# Nanobody recognition of a PqqD family protein

The target is a PqqD family protein from Bacteria division WOR-3.

Target sequence: MENPLPQILAKDPRYKSEAYVFVHDALGYTWQRLEQRRHVTGRELLEGIKDLALKRYGQMAHAVLRSWGVRTTDDFGNLVFNLVDAGLLSKTEEDRIEDFHAVYDFDDAFVGSYDIGDSSRTE

Starting nanobody, numbered sequentially along the chain: QVQLQESGGGLVQAGGSLKLSCTASGLTYRINFAGWFRQIARKKREFVASIDWSDGSTNYLDSVKGRFIISRDDAKNTLYLQMNSLKPEDTAVYYCAALASPHIEVYENGKQYWGQGTQVTVSS

Computed backbone of the complex, before any changes:
Amino acid sequence: MENPLPQILAKDPRYKSEAYVFVHDALGYTWQRLEQRRHVTGRELLEGIKDLALKRYGQMAHAVLRSWGVRTTDDFGNLVFNLVDAGLLSKTEEDRIEDFHAVYDFDDAFVGSYDIGDSSRTE
Amino acid sequence: QVQLQESGGGLVQAGGSLKLSCTASGLTYRINFAGWFRQIARKKREFVASIDWSDGSTNYLDSVKGRFIISRDDAKNTLYLQMNSLKPEDTAVYYCAALASPHIEVYENGKQYWGQGTQVTVSS
């Protein structure tokens, strides 16, 4: 009945619903990995996003995120604050959208390692 | 065993065209997302194009947009990349990749599969 995602998508058409589901999953993933169970900061969330995307999608993570409209860490900030504005997430007064600005590059974060030791592969 | 097999690579003059194919066999799950990546010698692998199987939406690396067209044939589990107006900087090994899973739970990984690669060489 009250599913606020359609209203969010109508107001901000940059992102697919899958992006919001993923950010929500990543928040829970990150929260469970904290040494102390507390509010997840934007930086901690971005690290958890990187880890979860690699876990789920491997080197395809960049392509999957782009298909959702997510190209930069700034886009994750937009997703988070859209969820906050819709009442689906809470933030503290220390949480700022600027915490998501240009934190890492998706090619560096998600496209696989350089082929430094490709010598032994093969079998 | 799941295999992805690329074909259609080769040598072509700048301005020419090639069509790559990637056929999946041995899948136990439906493909839900697939794409093409390329690796230029001694550089990291980079995204080229993707297609979301659920709605057919596509995405492209900016430098290939308008020149490359990704498409699929669901009945054959086959992915294509039509490459037009090829440039020497498009020279690379091209890999197809697919995610195939019956569903993705919050904490479970999808299965990803990669082909062995096909060489595309664009001469000036």

All structures and binding effects described here are computed, not measured.

## 1. Ser50Ile/Asn59Tyr

Compared with the starting binder, the first incumbent, Ser50Ile/Asn59Tyr produces looser predicted binding. In the incumbent's CDR2, Ser50 grazes target Ala63, and Asn59 hydrogen-bonds to target Arg66. The bulkier replacements may crowd this helix, but the mutant has no reliable pose to confirm it.

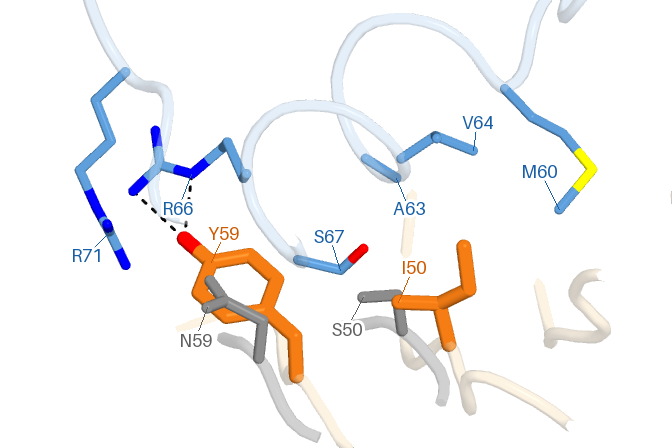
Ser50Ile/Asn59Tyr near target Ala63 and Arg66, with old side chains gray, new ones orange and target residues blue. Dashes in these pictures mark polar contacts in a single prediction; the text counts only contacts that most of the models share.

## 2. Ser50Glu/Leu99Lys/Gly110Thr

With Ser50Glu/Leu99Lys/Gly110Thr, predicted affinity falls steeply. The incumbent's Leu99, in CDR3, rests against target Tyr57 and Met60, while its Gly110 makes no lasting contact. No dependable pose emerges, though burying new charges against a nonpolar surface is a plausible cost.

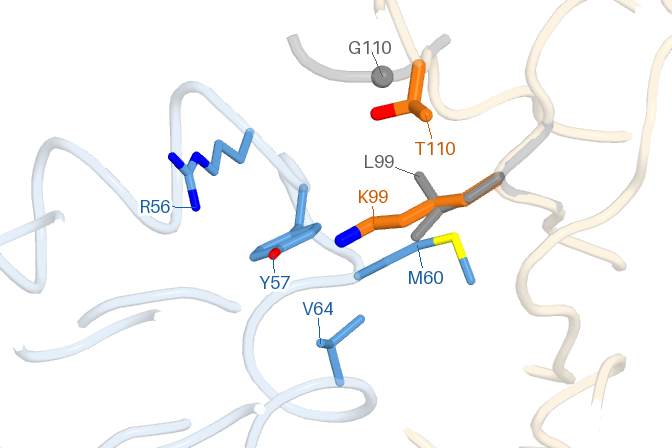
Leu99Lys and Gly110Thr overlaid on the incumbent's pose, near target Tyr57 and Met60.

## 3. Asp55Glu/Ala97Thr

Following Asp55Glu/Ala97Thr, the binder is expected to hold the target far less tightly. Its original Asp55 forms a salt bridge with target Lys16, and Ala97 lies against target Met60. Both mutations add bulk, and either might spoil a close fit; the mutant's pose is uncertain.

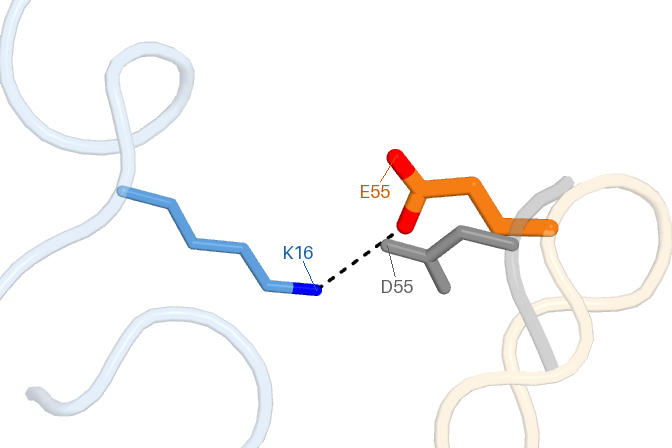
Asp55Glu beside target Lys16.

## 4. Glu108Ala

There is reason to expect that Glu108Ala makes binding stronger. This CDR3 glutamate has no persistent contact, and alanine only brushes target Asp25 and Arg56. The pose shifts, however: binder Tyr107 now meets target Glu18, Tyr57 and Val64, while binder Asp62 loses its salt bridges to target Arg66 and Arg71. Removing a charge near Asp25 may let the loop settle. This mutant becomes the incumbent.

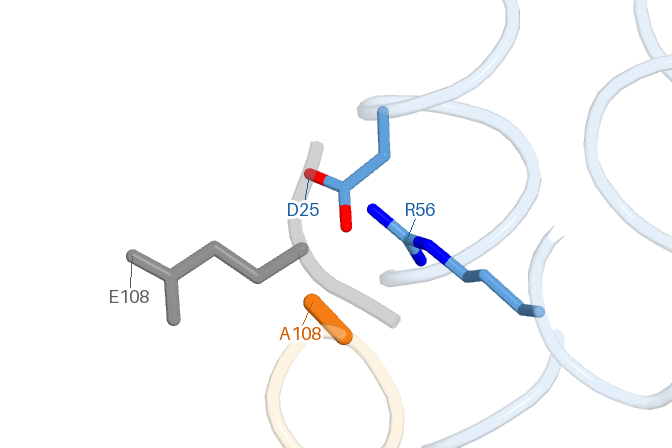
Glu108Ala near target Asp25 and Arg56, with the old binder overlaid on the new pose.

## 5. Tyr107Phe

Tyr107Phe produces looser modelled binding than the incumbent. The binder's tyrosine lies against target Glu18, Tyr57, Val64 and Trp68, whereas phenylalanine keeps only Tyr57 and picks up Arg56. Binder Gln112 also loses its hydrogen bond to the Arg56 backbone. An aromatic side chain with a polar group may sit better in this partly polar site.

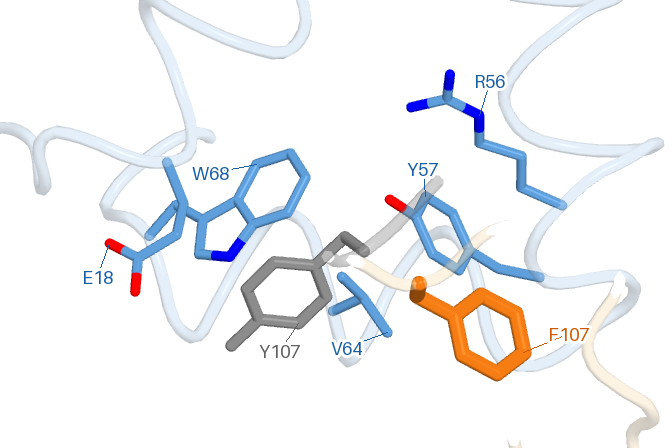
Tyr107Phe among target Glu18, Arg56, Tyr57, Val64 and Trp68.

## 6. Tyr107Trp/Gly110Val

With Tyr107Trp/Gly110Val, affinity will probably increase greatly. Tryptophan keeps the tyrosine's partners and adds a backbone hydrogen bond with target Tyr57, while valine supplies packing against Tyr57 that glycine lacks. Binder Phe33 gains contact with target Met60, and binder Gln112 bonds to the backbone of target Lys55. Fuller burial of nonpolar surface is a likely cause, although the two contributions cannot be separated. The pair becomes the incumbent.

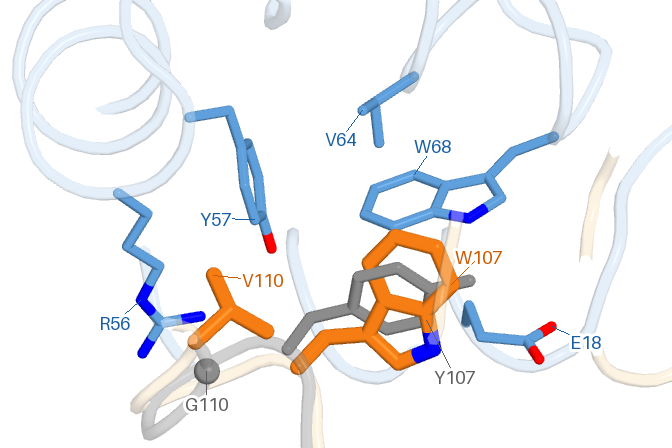
Tyr107Trp/Gly110Val near target Glu18, Tyr57, Val64 and Trp68.

## 7. Gln112Glu

Following Gln112Glu, the binder is predicted to bind about as tightly as the incumbent. This CDR3 glutamine hydrogen-bonds to the backbone of target Lys55 and Arg56 and leans on Tyr57 and Met60. Glutamate instead touches target Gly58 and bonds to the Gln59 backbone, apparently an even trade. The incumbent keeps glutamine.

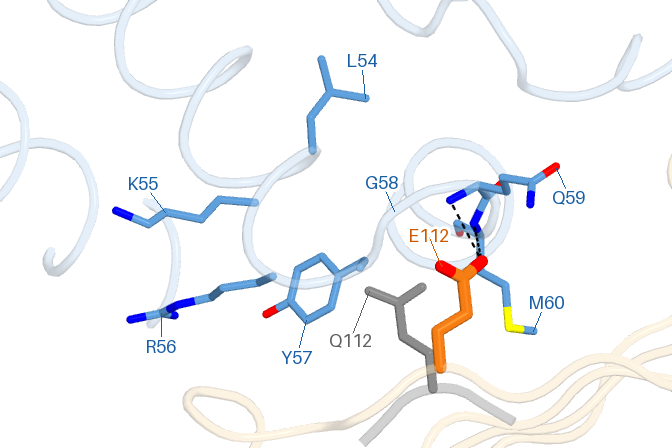
Gln112Glu beside target residues Lys55 through Met60.

## 8. Phe33Thr/Ala108Asp

Phe33Thr/Ala108Asp can be expected to make binding much weaker. In CDR1, Phe33 covers target Met60, Ala63, Val64 and Ser67, a patch that threonine scarcely reaches. Aspartate restores a negative charge at binder position 108 and only grazes target Arg56. The pose shifts, and binder Leu99 leaves target Tyr57. Either mutation could be responsible.

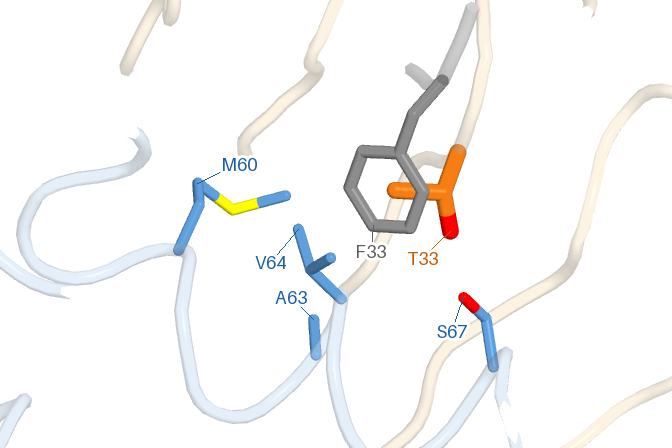
Phe33Thr opposite target Met60, Ala63, Val64 and Ser67.

## 9. Trp107Tyr/Ala108Tyr/Val110Ile

Against the incumbent, Trp107Tyr/Ala108Tyr/Val110Ile gives looser computed binding. The new Tyr107 abandons the tryptophan's site for target Val21 and a backbone hydrogen bond with Arg56. Binder Tyr108 makes only glancing contact, and Ile110 keeps the packing on target Tyr57. The vacated site is the most visible loss, though its share is uncertain.

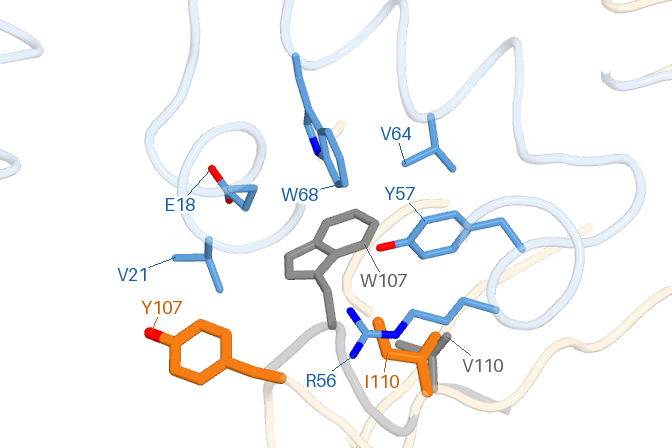
Trp107Tyr and Val110Ile near target Val21, Arg56, Tyr57 and Trp68.

## 10. Ala108Tyr/Gln112Met

With Ala108Tyr/Gln112Met, affinity will probably drop sharply. Tyrosine, like alanine, merely brushes target Asp25 and Arg56. Methionine lies along target Tyr57, Gly58 and Met60 but, unlike glutamine or glutamate, makes no hydrogen bond to the target backbone. That loss may matter, as may the added bulk at binder position 108.

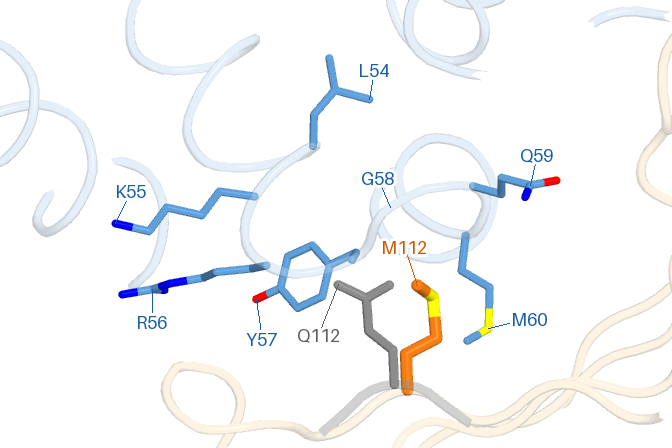
Gln112Met beside target residues Lys55 through Met60.

## 11. Phe33Lys/Asn59Met

Following Phe33Lys/Asn59Met, the binder is expected to bind far less tightly. Lysine still reaches target Met60, Ala63 and Val64, but brings a charge to that nonpolar patch, probably at a cost. Methionine leans on target Ala63 and Arg66, where asparagine now makes only light contact. The pose moves, and binder Asp52 and Ser57 lose their bonds to target Lys16.

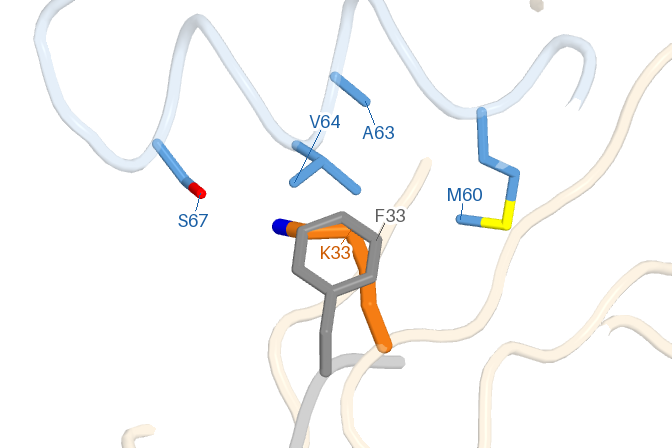
Phe33Lys opposite target Met60, Ala63, Val64 and Ser67.

## 12. Tyr113Phe

Tyr113Phe is expected to make binding neither stronger nor weaker. Either ring at this CDR3 position only skims target Met60, so the hydroxyl seems dispensable. Binder Phe33 loses its Met60 contact without evident penalty. The incumbent stands.

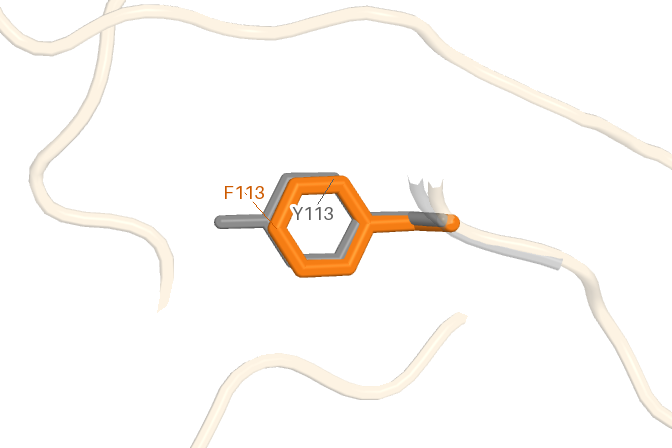
Tyr113Phe, with no target residue close enough to be drawn.

## 13. Phe33Ser/Trp107Phe/Ala108Pro

Phe33Ser/Trp107Phe/Ala108Pro produces far looser predicted binding than the incumbent. The binder loses the ring covering target Ala63 and Val64, its tryptophan against target Tyr57 and Trp68 gives way to a smaller ring, and proline constrains CDR3. Any of these could hurt, and no trustworthy pose is available to distinguish them.

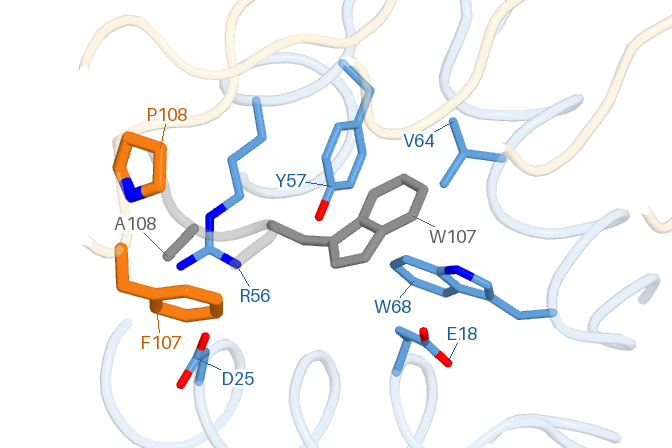
Trp107Phe and Ala108Pro overlaid on the incumbent's pose, near target Asp25, Tyr57 and Trp68.

## 14. Phe33Leu

With Phe33Leu, affinity will probably decrease. Leucine holds target Ala63 and Val64 but gives up Met60 and Ser67, and binder Gln112 loses its hydrogen bonds to the target backbone. This single mutation suggests that hydrophobicity alone falls short here, and that the ring's breadth counts.

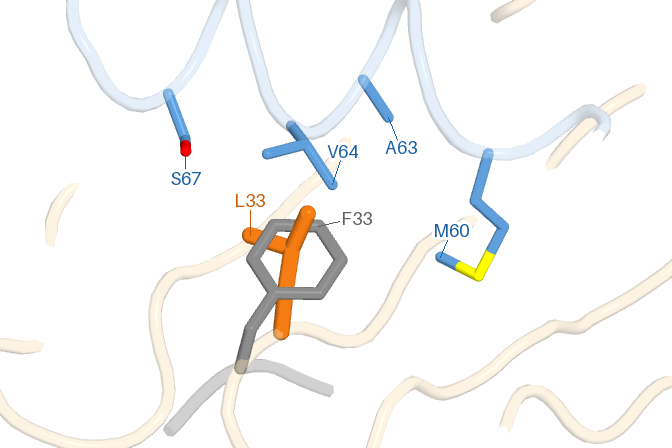
Phe33Leu opposite target Met60, Ala63, Val64 and Ser67.

## 15. Ala97Ser/Leu99Gln/Val110Glu

Following Ala97Ser/Leu99Gln/Val110Glu, the binder is predicted to bind much less tightly. The original CDR3 side chains form a nonpolar cover over target Tyr57 and Met60. Their polar replacements presumably resist burial, although the mutant cannot be placed with confidence.

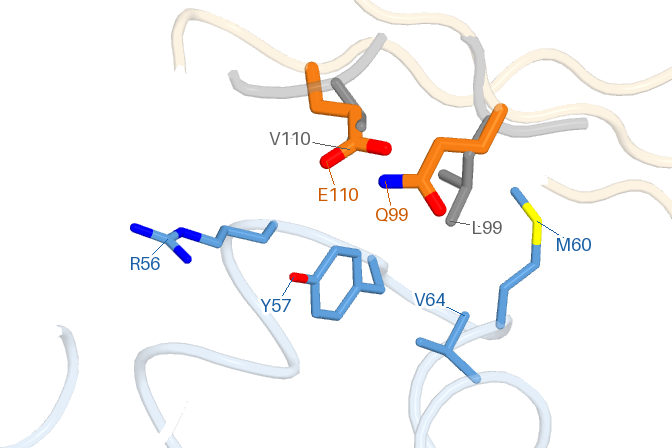
Leu99Gln and Val110Glu overlaid on the incumbent's pose, near target Tyr57 and Met60.

## 16. Phe33Asp/Ser54His

There is reason to expect that Phe33Asp/Ser54His weakens binding greatly. A small carboxylate replaces the ring over target Ala63 and Val64, and histidine replaces a CDR2 serine that grazes target Glu18. The pose is unresolved, but other mutants at binder position 33 make aspartate the likelier cause.

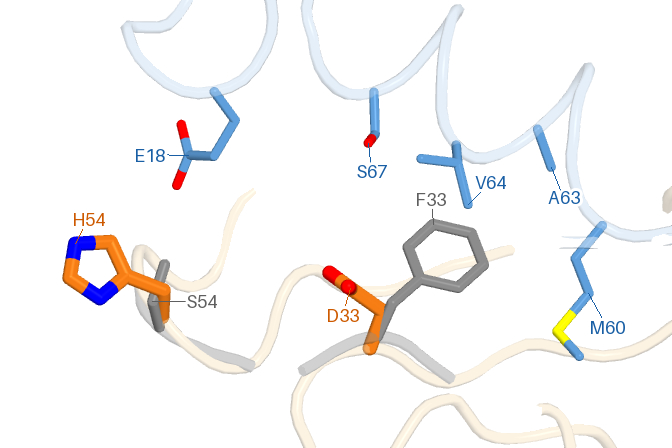
Phe33Asp/Ser54His overlaid on the incumbent's pose, near target Glu18, Ala63 and Val64.

## 17. Leu99Asn

Leu99Asn produces much looser modelled binding than the incumbent. Asparagine touches the same target residues as leucine, Tyr57 and Met60, so the difference probably lies in chemistry. An amide pressed against nonpolar groups gives up its hydrogen bonds to water with little in return.

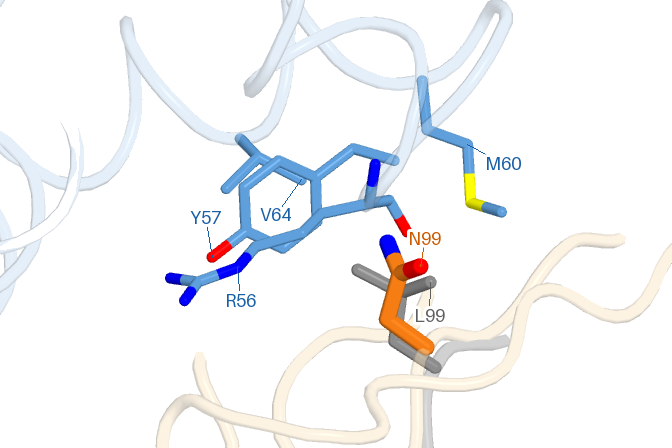
Leu99Asn against target Tyr57 and Met60.

## 18. Asn32Ile/Ser54Lys/Glu105Asp

With Asn32Ile/Ser54Lys/Glu105Asp, affinity will probably increase. Binder positions 32 (CDR1) and 54 (CDR2) make no lasting contact in the mutant, and Asp105 (CDR3) comes near the like charge of target Glu18. Binder Asn59 gains a hydrogen bond to target Arg71, while Phe33 loses target Met60. These contacts do not readily explain the gain. The mutant becomes the incumbent.

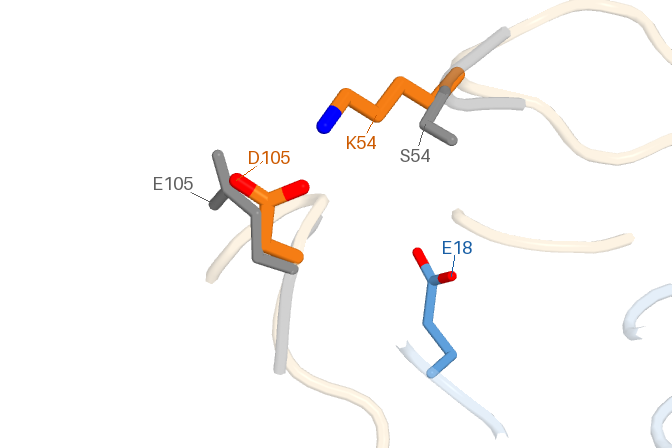
Ser54Lys and Glu105Asp near target Glu18.

## The final design

The last incumbent is the best overall. It carries Asn32Ile/Ser54Lys/Glu105Asp/Tyr107Trp/Glu108Ala/Gly110Val and is predicted to bind far more tightly than the starting nanobody, through a confidently modelled interface.

Final sequence: QVQLQESGGGLVQAGGSLKLSCTASGLTYRIIFAGWFRQIARKKREFVASIDWKDGSTNYLDSVKGRFIISRDDAKNTLYLQMNSLKPEDTAVYYCAALASPHIDVWANVKQYWGQGTQVTVSS

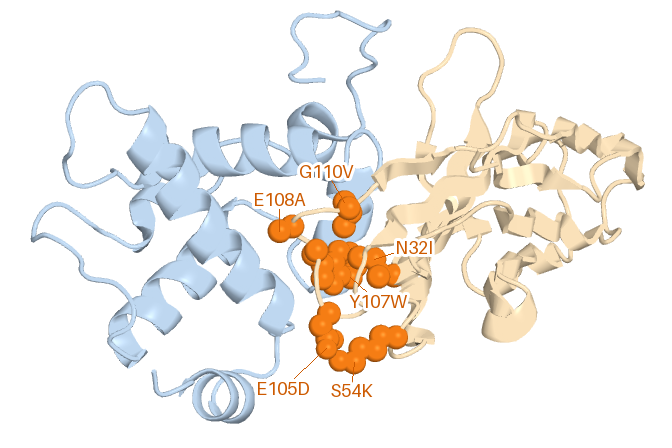
The final complex, with the target pale blue, the binder pale orange and side chains that differ from the start as orange spheres.

## What the target wants from a binder

The predictions favor nonpolar cover over target Tyr57, Met60, Ala63 and Val64. On the binder, this means a broad ring at position 33, leucine at 99, and tryptophan at 107, reaching target Trp68, together with valine at 110. Ala97 and framework Phe37, Phe47 and Trp114 complete the packing.

Around that core, the favored design keeps polar partners: binder Asp52, Asp55 and Ser57 for target Lys16, and binder Asn59 for target Arg71. At binder position 112, glutamine or glutamate can bond to the target backbone, and alanine is preferred to glutamate at 108.

The predictions disfavor shrinking binder Phe33, placing phenylalanine at 107 and, above all, putting polar or charged side chains at 33 or 99, although only Leu99Asn tests that last point in isolation.